The target was the YCII-related domain-containing protein.

Target sequence: MTQYLLSVNQPDGPPPPSVDLGKVMRDVNVVIAEMKASGAWVFNGGLHPASTATVLRLQAGDVLITDGPYAEGKEHVGGLCIINAPDLDAALEWGRKLARAISLPIEVRPFQEEAED

Starting binder sequence, the first baseline: EYTLEVVDNDDDIVSLAVRRDSDGKFFLVLLYDKDEEEFAYSAPNDDVEFELEDGEVDDDELTATFEVKDGDDSFRFDFDFDEDDDEAELEVEQ

Predicted structure:
């Protein structure tokens, strides 16, 4: 079993009026329930808008604090899920289900091993 | 047969899962969205057809009926979940 990060990237600002957020969240929650029932679920959470982010940087021996997201651009991570899966193919199947529910890109990345080899 | 489990029961949702006893894999997930007052469901296996026939919530009691087709076999799943007691019952008819 390996842990995988599934993250959704979404445009800044409100979703289009045609998007039924209630249905999207319901469909996402169904996928989360499937993860939990199958024993794959570790964690999930939605994030507040990127405008609420704060960045800390080390510059010349000092830690500076600035408002706003680290990445510049018009799309940011809006939510994430961490799962256990036997391999990437299994993790991608979960990613496919989430992509159908959200209709936004899902990025699947494996966690690094903590072994000291 | 089949075992019914409560997956989540919080202020926002109730979700239930049906496990097939023969292999321990879940067979159907049912979710009720308390804010939108809407049902949603999903199944892990595309070869099995599910249709929600009826779904109601009355005084913290959730009831739902599914028609299930797995090849030549047809089933009816009747769910009864009592939110106050956190008790779930499943009746399967073939």
């Amino acid at each position: 079993m390996t842990q995988y990060l599934l993250s959704v990237n979404q445009p800044d600002g409100p979703p289009p009026p045609s998007v039924d957020l209630g249905k999207v969240m319901r469909d996402v929650n169904v996928v989360i329930a499937e993860m939990k029932a199958s024993g794959a679920w570790v964690f999930n959470g939605g994030l507040h808008p990127a405008s609420t982010a704060t960045v800390l940087r080390l510059q010349a021996g000092d830690v500076l604090i600035t408002d706003g997201p680290y990445a510049e651009g018009k799309e940011h991570v809006g939510g994430l899920c961490i799962i256990n899966a036997p391999d990437l193919d299994a993790a991608l199947e979960w990613g496919r289900k989430l992509a159908r529910a959200i209709s936004l890109p899902i990025e699947v990345r494996p966690f690094q091993e903590e072994a000291e080899d | 047969e089949y075992t019914l489990e409560v997956v989540d029961n919080d202020d926002d949702i109730v979700s239930l899962a049906v496990r097939r006893d023969s292999d321990g894999k879940f067979f159907l997930v049912l979710l009720y969205d308390k804010d939108e007052e809407e049902f949603a469901y999903s199944a892990p296996n595309d070869d099995v057809e599910f249709e929600l026939e009826d779904g109601e919530v009355d005084d913290d009691e959730l009831t739902a009926t599914f028609e299930v087709k797995d090849g030549d076999d047809s089933f009816r799943f009747d769910f009864d979940f009592d939110e106050d007691d956190d008790e779930a019952e499943l009746e399967v008819e073939q």

The structures and the effects on binding described here were all computed; none was measured in a laboratory.

The first mutant carried phenylalanine 27 to leucine, serine 42 to alanine and alanine 43 to proline. It ranked worse than the baseline, which was kept. On strand 4 of the binder, Ser42 had hydrogen-bonded to the target's Glu34; Ala42 could only rest against it. Residue 27 had no lasting target contact before or after, and the slight touch of Ala43 on Glu34 disappeared with proline. Binder residues Phe26 and Glu36 also lost their packing on the target's Ser38 and Gly22. The contacts did not show which mutation was responsible.

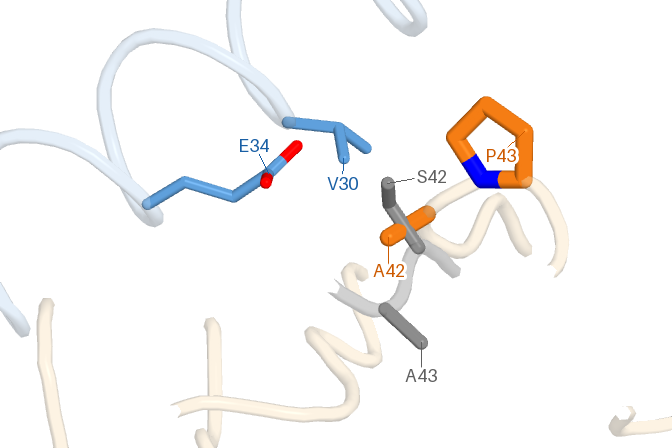
Close-up of serine 42 to alanine and alanine 43 to proline, with the old side chains in gray, the new ones in orange and the target's Val30 and Glu34 in blue. Each close-up shows one of several predicted models, with close polar atoms joined by dashes; the text goes by what most predictions agree on, which may be fewer bonds.

The second mutant combined isoleucine 13 to phenylalanine, glutamate 37 to aspartate and, again, serine 42 to alanine. It ranked better, with higher predicted affinity, and became the new baseline. On strand 2, Ile13 had only grazed the target's Asn29, whereas Phe13 packed against Met25, Arg26 and Asn29. The larger aromatic surface probably suited this patch. Residue 37 made no steady contact in either form, and Ala42 again traded a hydrogen bond to Glu34 for packing. The three mutations were not separated, so Phe13 is the likeliest contributor rather than a proven one.

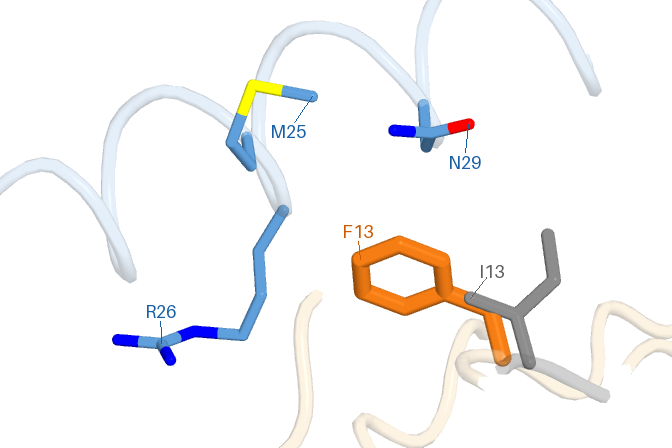
Close-up of isoleucine 13 to phenylalanine, with the target's Met25, Arg26 and Asn29 drawn.

Next came valine 29 to alanine, glutamate 38 to glutamine and proline 44 to isoleucine. Predicted affinity was far lower, and the baseline stayed. Val29, on strand 3, had packed on the target's Glu34; Ala29 made only glancing contact with Val30, Ala33 and Glu34, as expected of a smaller side chain. Gln38 still lay against Arg26 but had lost its negative charge. Ile44, in a loop, gained packing on Glu34, while the binder's Ala42 lost its own. The gain at position 44 did not make up for the rest.

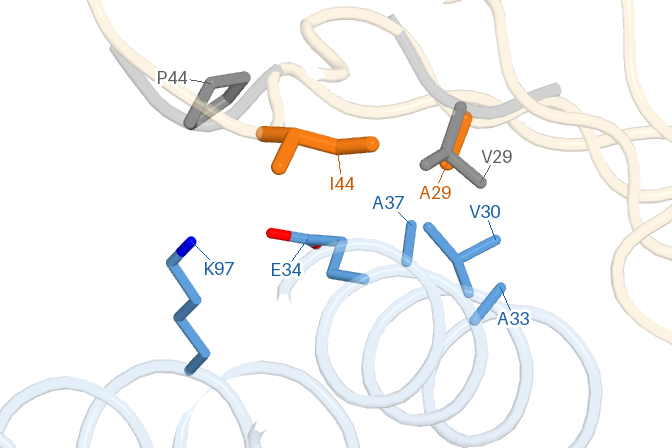
Close-up of valine 29 to alanine and proline 44 to isoleucine, with the target's Val30, Ala33, Glu34, Ala37 and Lys97 drawn.

Phenylalanine 13 to lysine, phenylalanine 26 to arginine and glutamate 38 to aspartate were then tried together. This mutant ranked far worse and was dropped. In the baseline, Phe13 packed on Met25, Arg26 and Asn29, the loop residue Phe26 on Glu34, Ala37 and Ser38, and Glu38 on Arg26. The model gave no dependable placement for the replacements. Lys13 would have brought positive charge towards the target's Arg26, a plausible part of the problem.

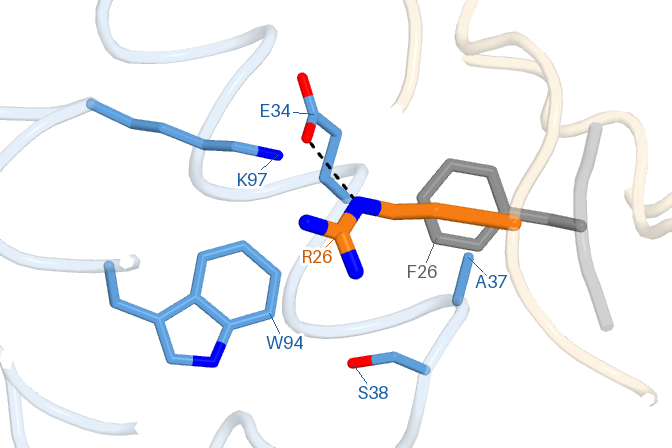
Close-up of phenylalanine 26 to arginine, with the target's Glu34, Ala37, Ser38, Trp94 and Lys97 drawn.

Another mutant held alanine 17 to glutamate, aspartate 33 to asparagine and alanine 43 to glutamine. It ranked far worse, so the baseline remained. Asp33, on strand 3, had formed a salt bridge with the target's Arg26, while Ala17 and Ala43 had only brushed Ala37 and Glu34. No new contacts could be read with confidence. Asparagine is uncharged and cannot keep the salt bridge, which may explain part of the loss.

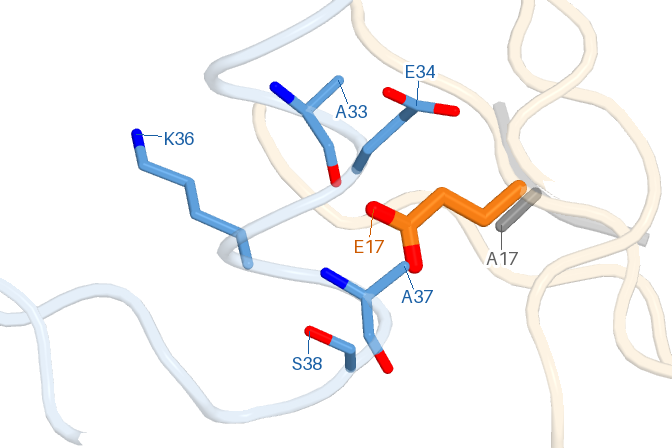
Close-up of alanine 17 to glutamate, the variant laid onto the earlier design's pose, with the target's Ala33, Glu34, Lys36, Ala37 and Ser38 drawn.

With arginine 19 to isoleucine, alanine 40 to tyrosine and alanine 43 to tyrosine, predicted affinity was again far lower, and the mutant was set aside. Arg19, on strand 2, had used its side chain to hydrogen-bond to the target's backbone at Ala37. Ala40, on strand 4, sat lightly against Arg26, Asp27 and Val30. The new interface was not reliably modelled, but isoleucine's hydrocarbon side chain could not have replaced arginine's hydrogen bond.

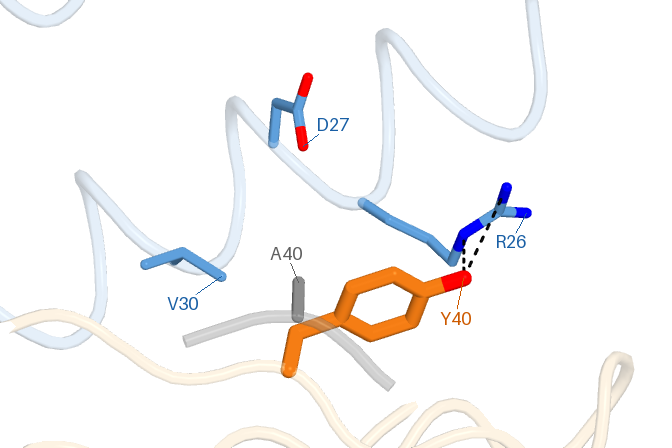
Close-up of alanine 40 to tyrosine, with the target's Arg26, Asp27 and Val30 drawn.

Alanine 42 to arginine, alanine 43 to lysine and proline 44 to lysine followed. The mutant ranked about level with the baseline, which was left in place. Arg42 made a salt bridge with the target's Glu34 and packed on Val30, Val31, Glu34 and Lys97, but its positive charge also lay close to that of Lys97. This may have offset the gain. The two lysines lost the faint contacts of the residues they replaced.

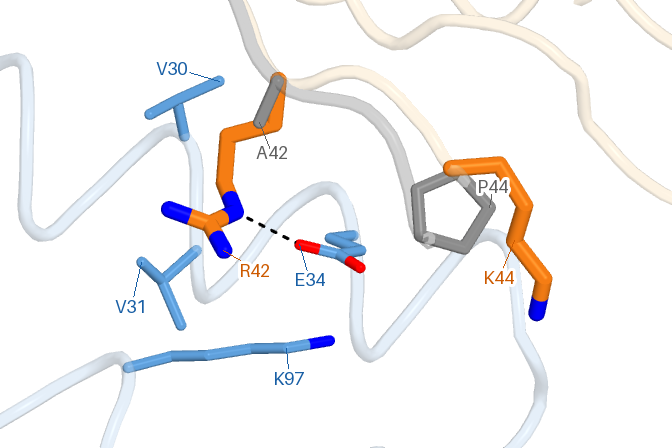
Close-up of alanine 42 to arginine and proline 44 to lysine, with the target's Val30, Val31, Glu34 and Lys97 drawn.

Alanine 40 to aspartate, alanine 42 to serine and proline 44 to lysine made up the next mutant. It ranked worse, and the baseline held. Asp40 packed on Arg26 and Val30 and hydrogen-bonded to the target's backbone at Asp27, yet its negative charge came close to that residue's own, a likely penalty. Ser42 restored the hydrogen bond to Glu34 in place of packing, and Lys44 made no steady contact.

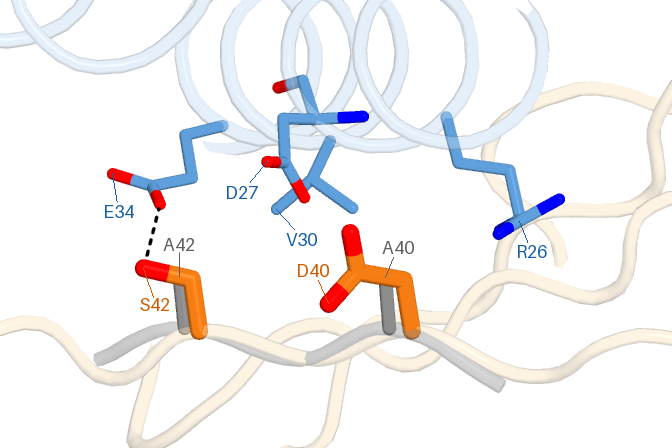
Close-up of alanine 40 to aspartate and alanine 42 to serine, with the target's Arg26, Asp27, Val30 and Glu34 drawn.

A further mutant joined valine 29 to phenylalanine, glutamate 38 to serine and alanine 42 to valine. It ranked far worse and was not carried forward. Val29 and Ala42 had both packed on the target's Glu34, and Glu38 on Arg26; none of the replacements had a trustworthy position. Serine is short and uncharged, so it was probably a poor partner for Arg26, though the larger residues at 29 and 42 could also have contributed.

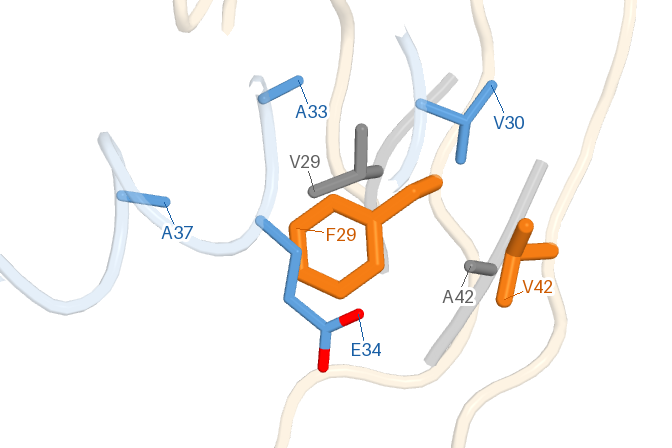
Close-up of valine 29 to phenylalanine and alanine 42 to valine, with the target's Val30, Ala33, Glu34 and Ala37 drawn.

Arginine 19 to asparagine, glutamate 36 to methionine and alanine 42 to valine came together in the following mutant. Predicted affinity dropped far below the baseline, which was retained. Asn19 lost the hydrogen bond to the backbone at Ala37. In the loop before strand 4, Glu36 had bridged to the target's Arg26 despite lying near the like-charged Asp20; Met36 just touched Gly22. Val42 added Val30 to its packing on Glu34, but elsewhere the binder's Asp33 and Glu38 lost their contacts with Arg26. Less negative charge around Arg26 was a plausible cause.

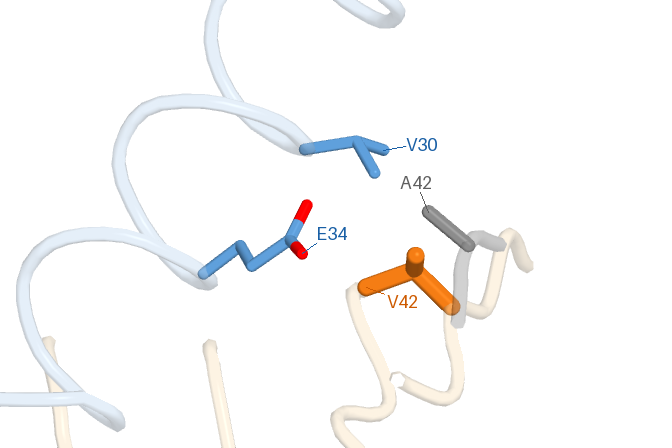
Close-up of alanine 42 to valine, with the target's Val30 and Glu34 drawn.

Arginine 19 to phenylalanine, alanine 40 to glycine and proline 44 to valine were tested next. The mutant ranked far worse, leaving the baseline unchanged. Phe19 packed on the target's Ala37 and Val44 on Glu34, while Gly40 kept only a light touch on Val30. Phenylalanine cannot make the side-chain hydrogen bond that Arg19 had made, and packing apparently did not compensate.

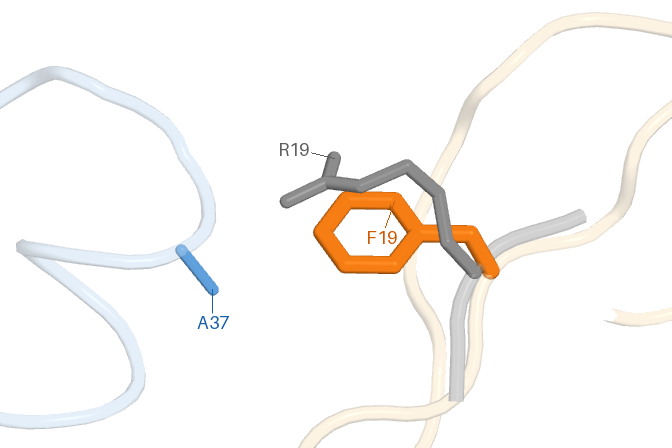
Close-up of arginine 19 to phenylalanine, with the target's Ala37 drawn.

The mutant with arginine 19 to alanine, leucine 31 to phenylalanine and glutamate 38 to arginine also ranked far worse, and the baseline stood. Leu31, on strand 3, had packed on the target's Arg26, Asn29 and Val30. The new contacts were too uncertain to interpret, but Arg38 would have set positive charge against Arg26 where Glu38 had offered negative.

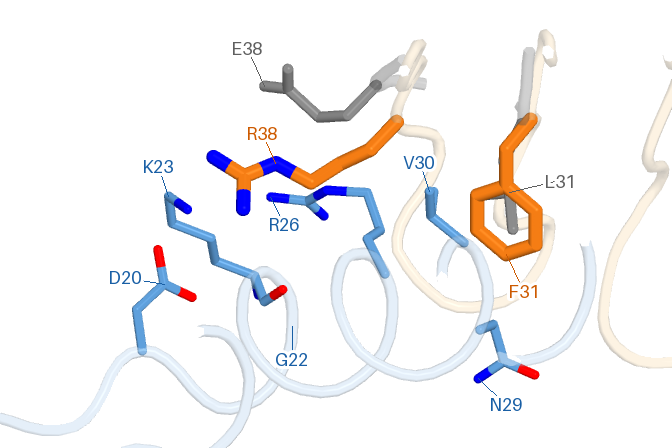
Close-up of leucine 31 to phenylalanine and glutamate 38 to arginine, the variant laid onto the earlier design's pose, with the target's Asp20, Gly22, Lys23, Arg26, Asn29 and Val30 drawn.

Arginine 19 to phenylalanine returned, now with leucine 31 to tryptophan and proline 44 to glutamine. Predicted affinity was far lower, and the mutant was rejected. It gave up the hydrogen bond of Arg19 and exchanged Leu31 for a much bulkier side chain, without a dependable model of what replaced them. Tryptophan may have been too large for the space Leu31 filled, but its effect was not isolated.

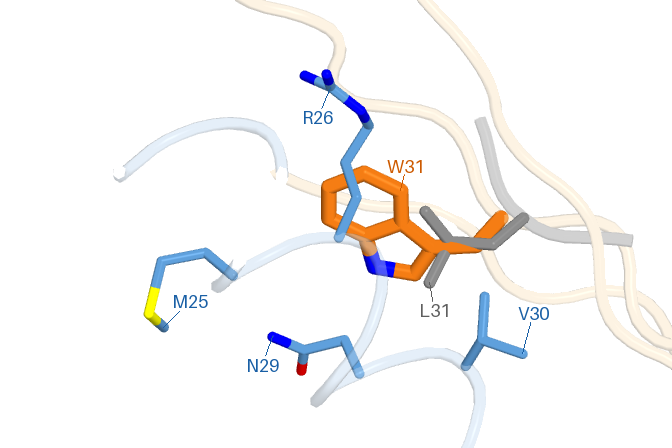
Close-up of leucine 31 to tryptophan, the variant laid onto the earlier design's pose, with the target's Met25, Arg26, Asn29 and Val30 drawn.

Leucine 31 to tryptophan appeared again, beside arginine 19 to methionine and alanine 43 to lysine. This mutant too ranked far worse than the baseline, which was kept. Methionine has length but no group to donate the hydrogen bond that Arg19 had made to the backbone at Ala37. The interface was again poorly defined, so the shares of Met19 and Trp31 could not be told apart.

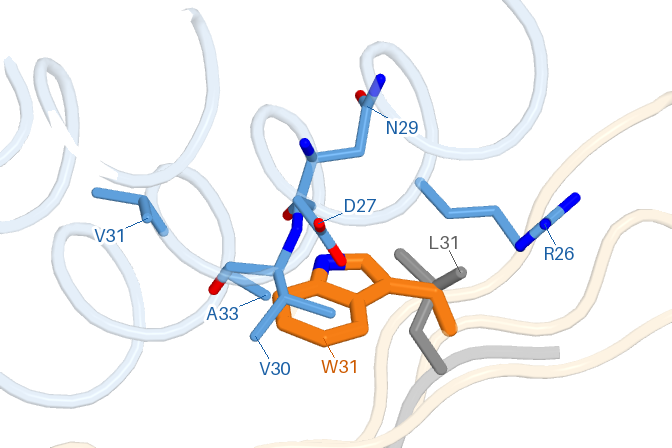
Close-up of leucine 31 to tryptophan, the variant laid onto the earlier design's pose, with the target's Arg26, Asp27, Asn29, Val30, Val31 and Ala33 drawn.

Valine 29 to lysine, glutamate 38 to glutamine and proline 44 to aspartate formed another mutant. It ranked far worse and went no further. Lys29 might have been expected to attract the target's Glu34, but no such contact was confidently modelled. Asp44, by contrast, would have placed negative charge near Glu34, a possible source of repulsion.

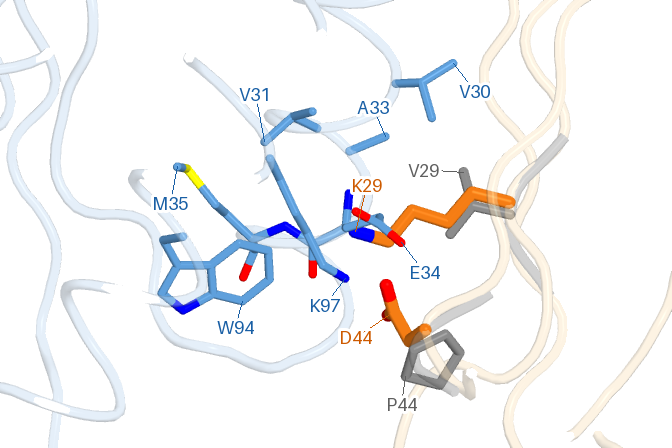
Close-up of valine 29 to lysine and proline 44 to aspartate, the variant laid onto the earlier design's pose, with the target's Val30, Val31, Ala33, Glu34, Met35, Trp94 and Lys97 drawn.

Glutamate 38 to isoleucine was then combined with alanine 43 to proline and arginine 76 to glutamate. The mutant ranked worse, and the baseline remained. Ile38 still packed on the target's Arg26 but offered it no charge, a probable weakness. Pro43 lost a slight touch on Glu34, and residue 76, on strand 7, was away from the interface in both forms.

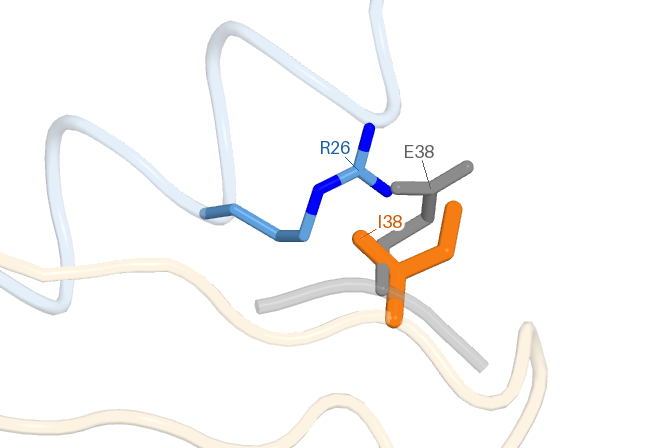
Close-up of glutamate 38 to isoleucine, with the target's Arg26 drawn.

Valine 7 to isoleucine, phenylalanine 26 to tyrosine and glutamate 67 to alanine were introduced together. The mutant ranked better, with higher predicted affinity, and replaced the baseline. Ile7, on strand 1, kept Val7's packing on Ala33 and Lys36 and added Ala37. Tyr26 kept its packing on Glu34, Ala37 and Ser38 and gained a hydrogen bond to Glu34. Tyrosine retains the aromatic ring while adding a polar hydroxyl, which plausibly helped. Residue 67 made no steady contact, and the credit could not be divided.

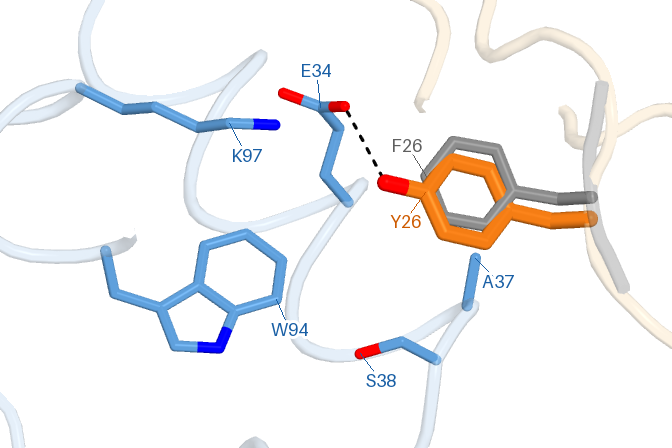
Close-up of phenylalanine 26 to tyrosine, with the target's Glu34, Ala37, Ser38, Trp94 and Lys97 drawn.

Against this new baseline, isoleucine 7 to threonine, alanine 17 to serine and glutamate 36 to glutamine were tried. The mutant ranked far worse, and the baseline was kept. Thr7 held on to Lys36 but lost Ala33 and Ala37, consistent with a smaller, more polar side chain. Ser17 touched Ala37 as lightly as alanine had. Gln36 replaced a salt bridge to Arg26 with a hydrogen bond.

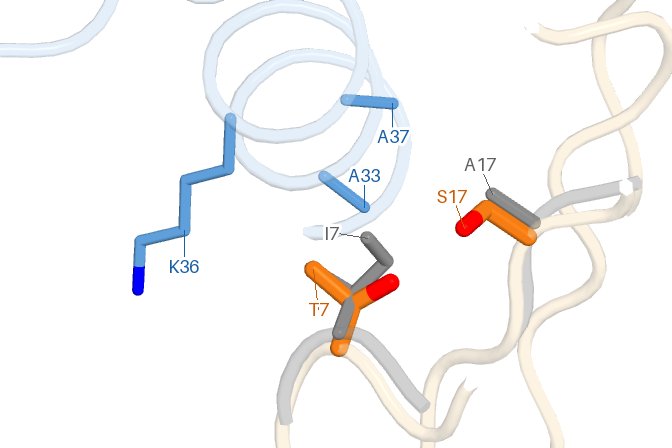
Close-up of isoleucine 7 to threonine and alanine 17 to serine, with the target's Ala33, Lys36 and Ala37 drawn.

The overall best was therefore the mutant with Ile7, Tyr26 and Ala67, built on the earlier Phe13, Asp37 and Ala42. It ranked far better than the starting design.

Final binder sequence: EYTLEVIDNDDDFVSLAVRRDSDGKYFLVLLYDKDEDEFAYAAPNDDVEFELEDGEVDDDELTATFAVKDGDDSFRFDFDFDEDDDEAELEVEQ

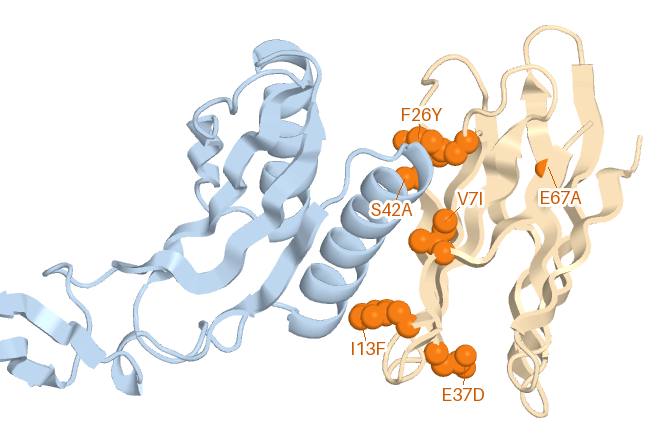
The whole final complex, with the target in pale blue, the binder in pale orange and the side chains that differ from the start shown as orange spheres.

Overall, the predictions favor a binder that lays greasy and aromatic side chains along the target's helix and places charges opposite its Arg26 and Lys36. Position 7 favors a branched hydrophobic residue such as isoleucine against Ala33, Lys36 and Ala37, and position 13 favors phenylalanine over Met25, Arg26 and Asn29. Position 26 favors an aromatic residue, with tyrosine also reaching Glu34. Valine 29 and leucine 31 are best left alone: every replacement tried there ranked far worse, though always alongside other mutations.

Asp33, Glu36 and Glu38 surround Arg26 with negative charge, and Asp8 pairs with Lys36. Neutral or positive replacements around Arg26 are best avoided; all those tried ranked lower, again in combination. Arg19 deserves the same care, since every mutant that lost it ranked far worse, even when phenylalanine packed on Ala37 in its place. Position 42 is less settled: alanine is in the best design, arginine came out about level, and serine and valine appeared only in lower-ranked mutants after alanine was adopted. Near it, negative charge close to Asp27 or Glu34 looks risky, and extra contacts at positions 43 and 44 never brought a predicted gain.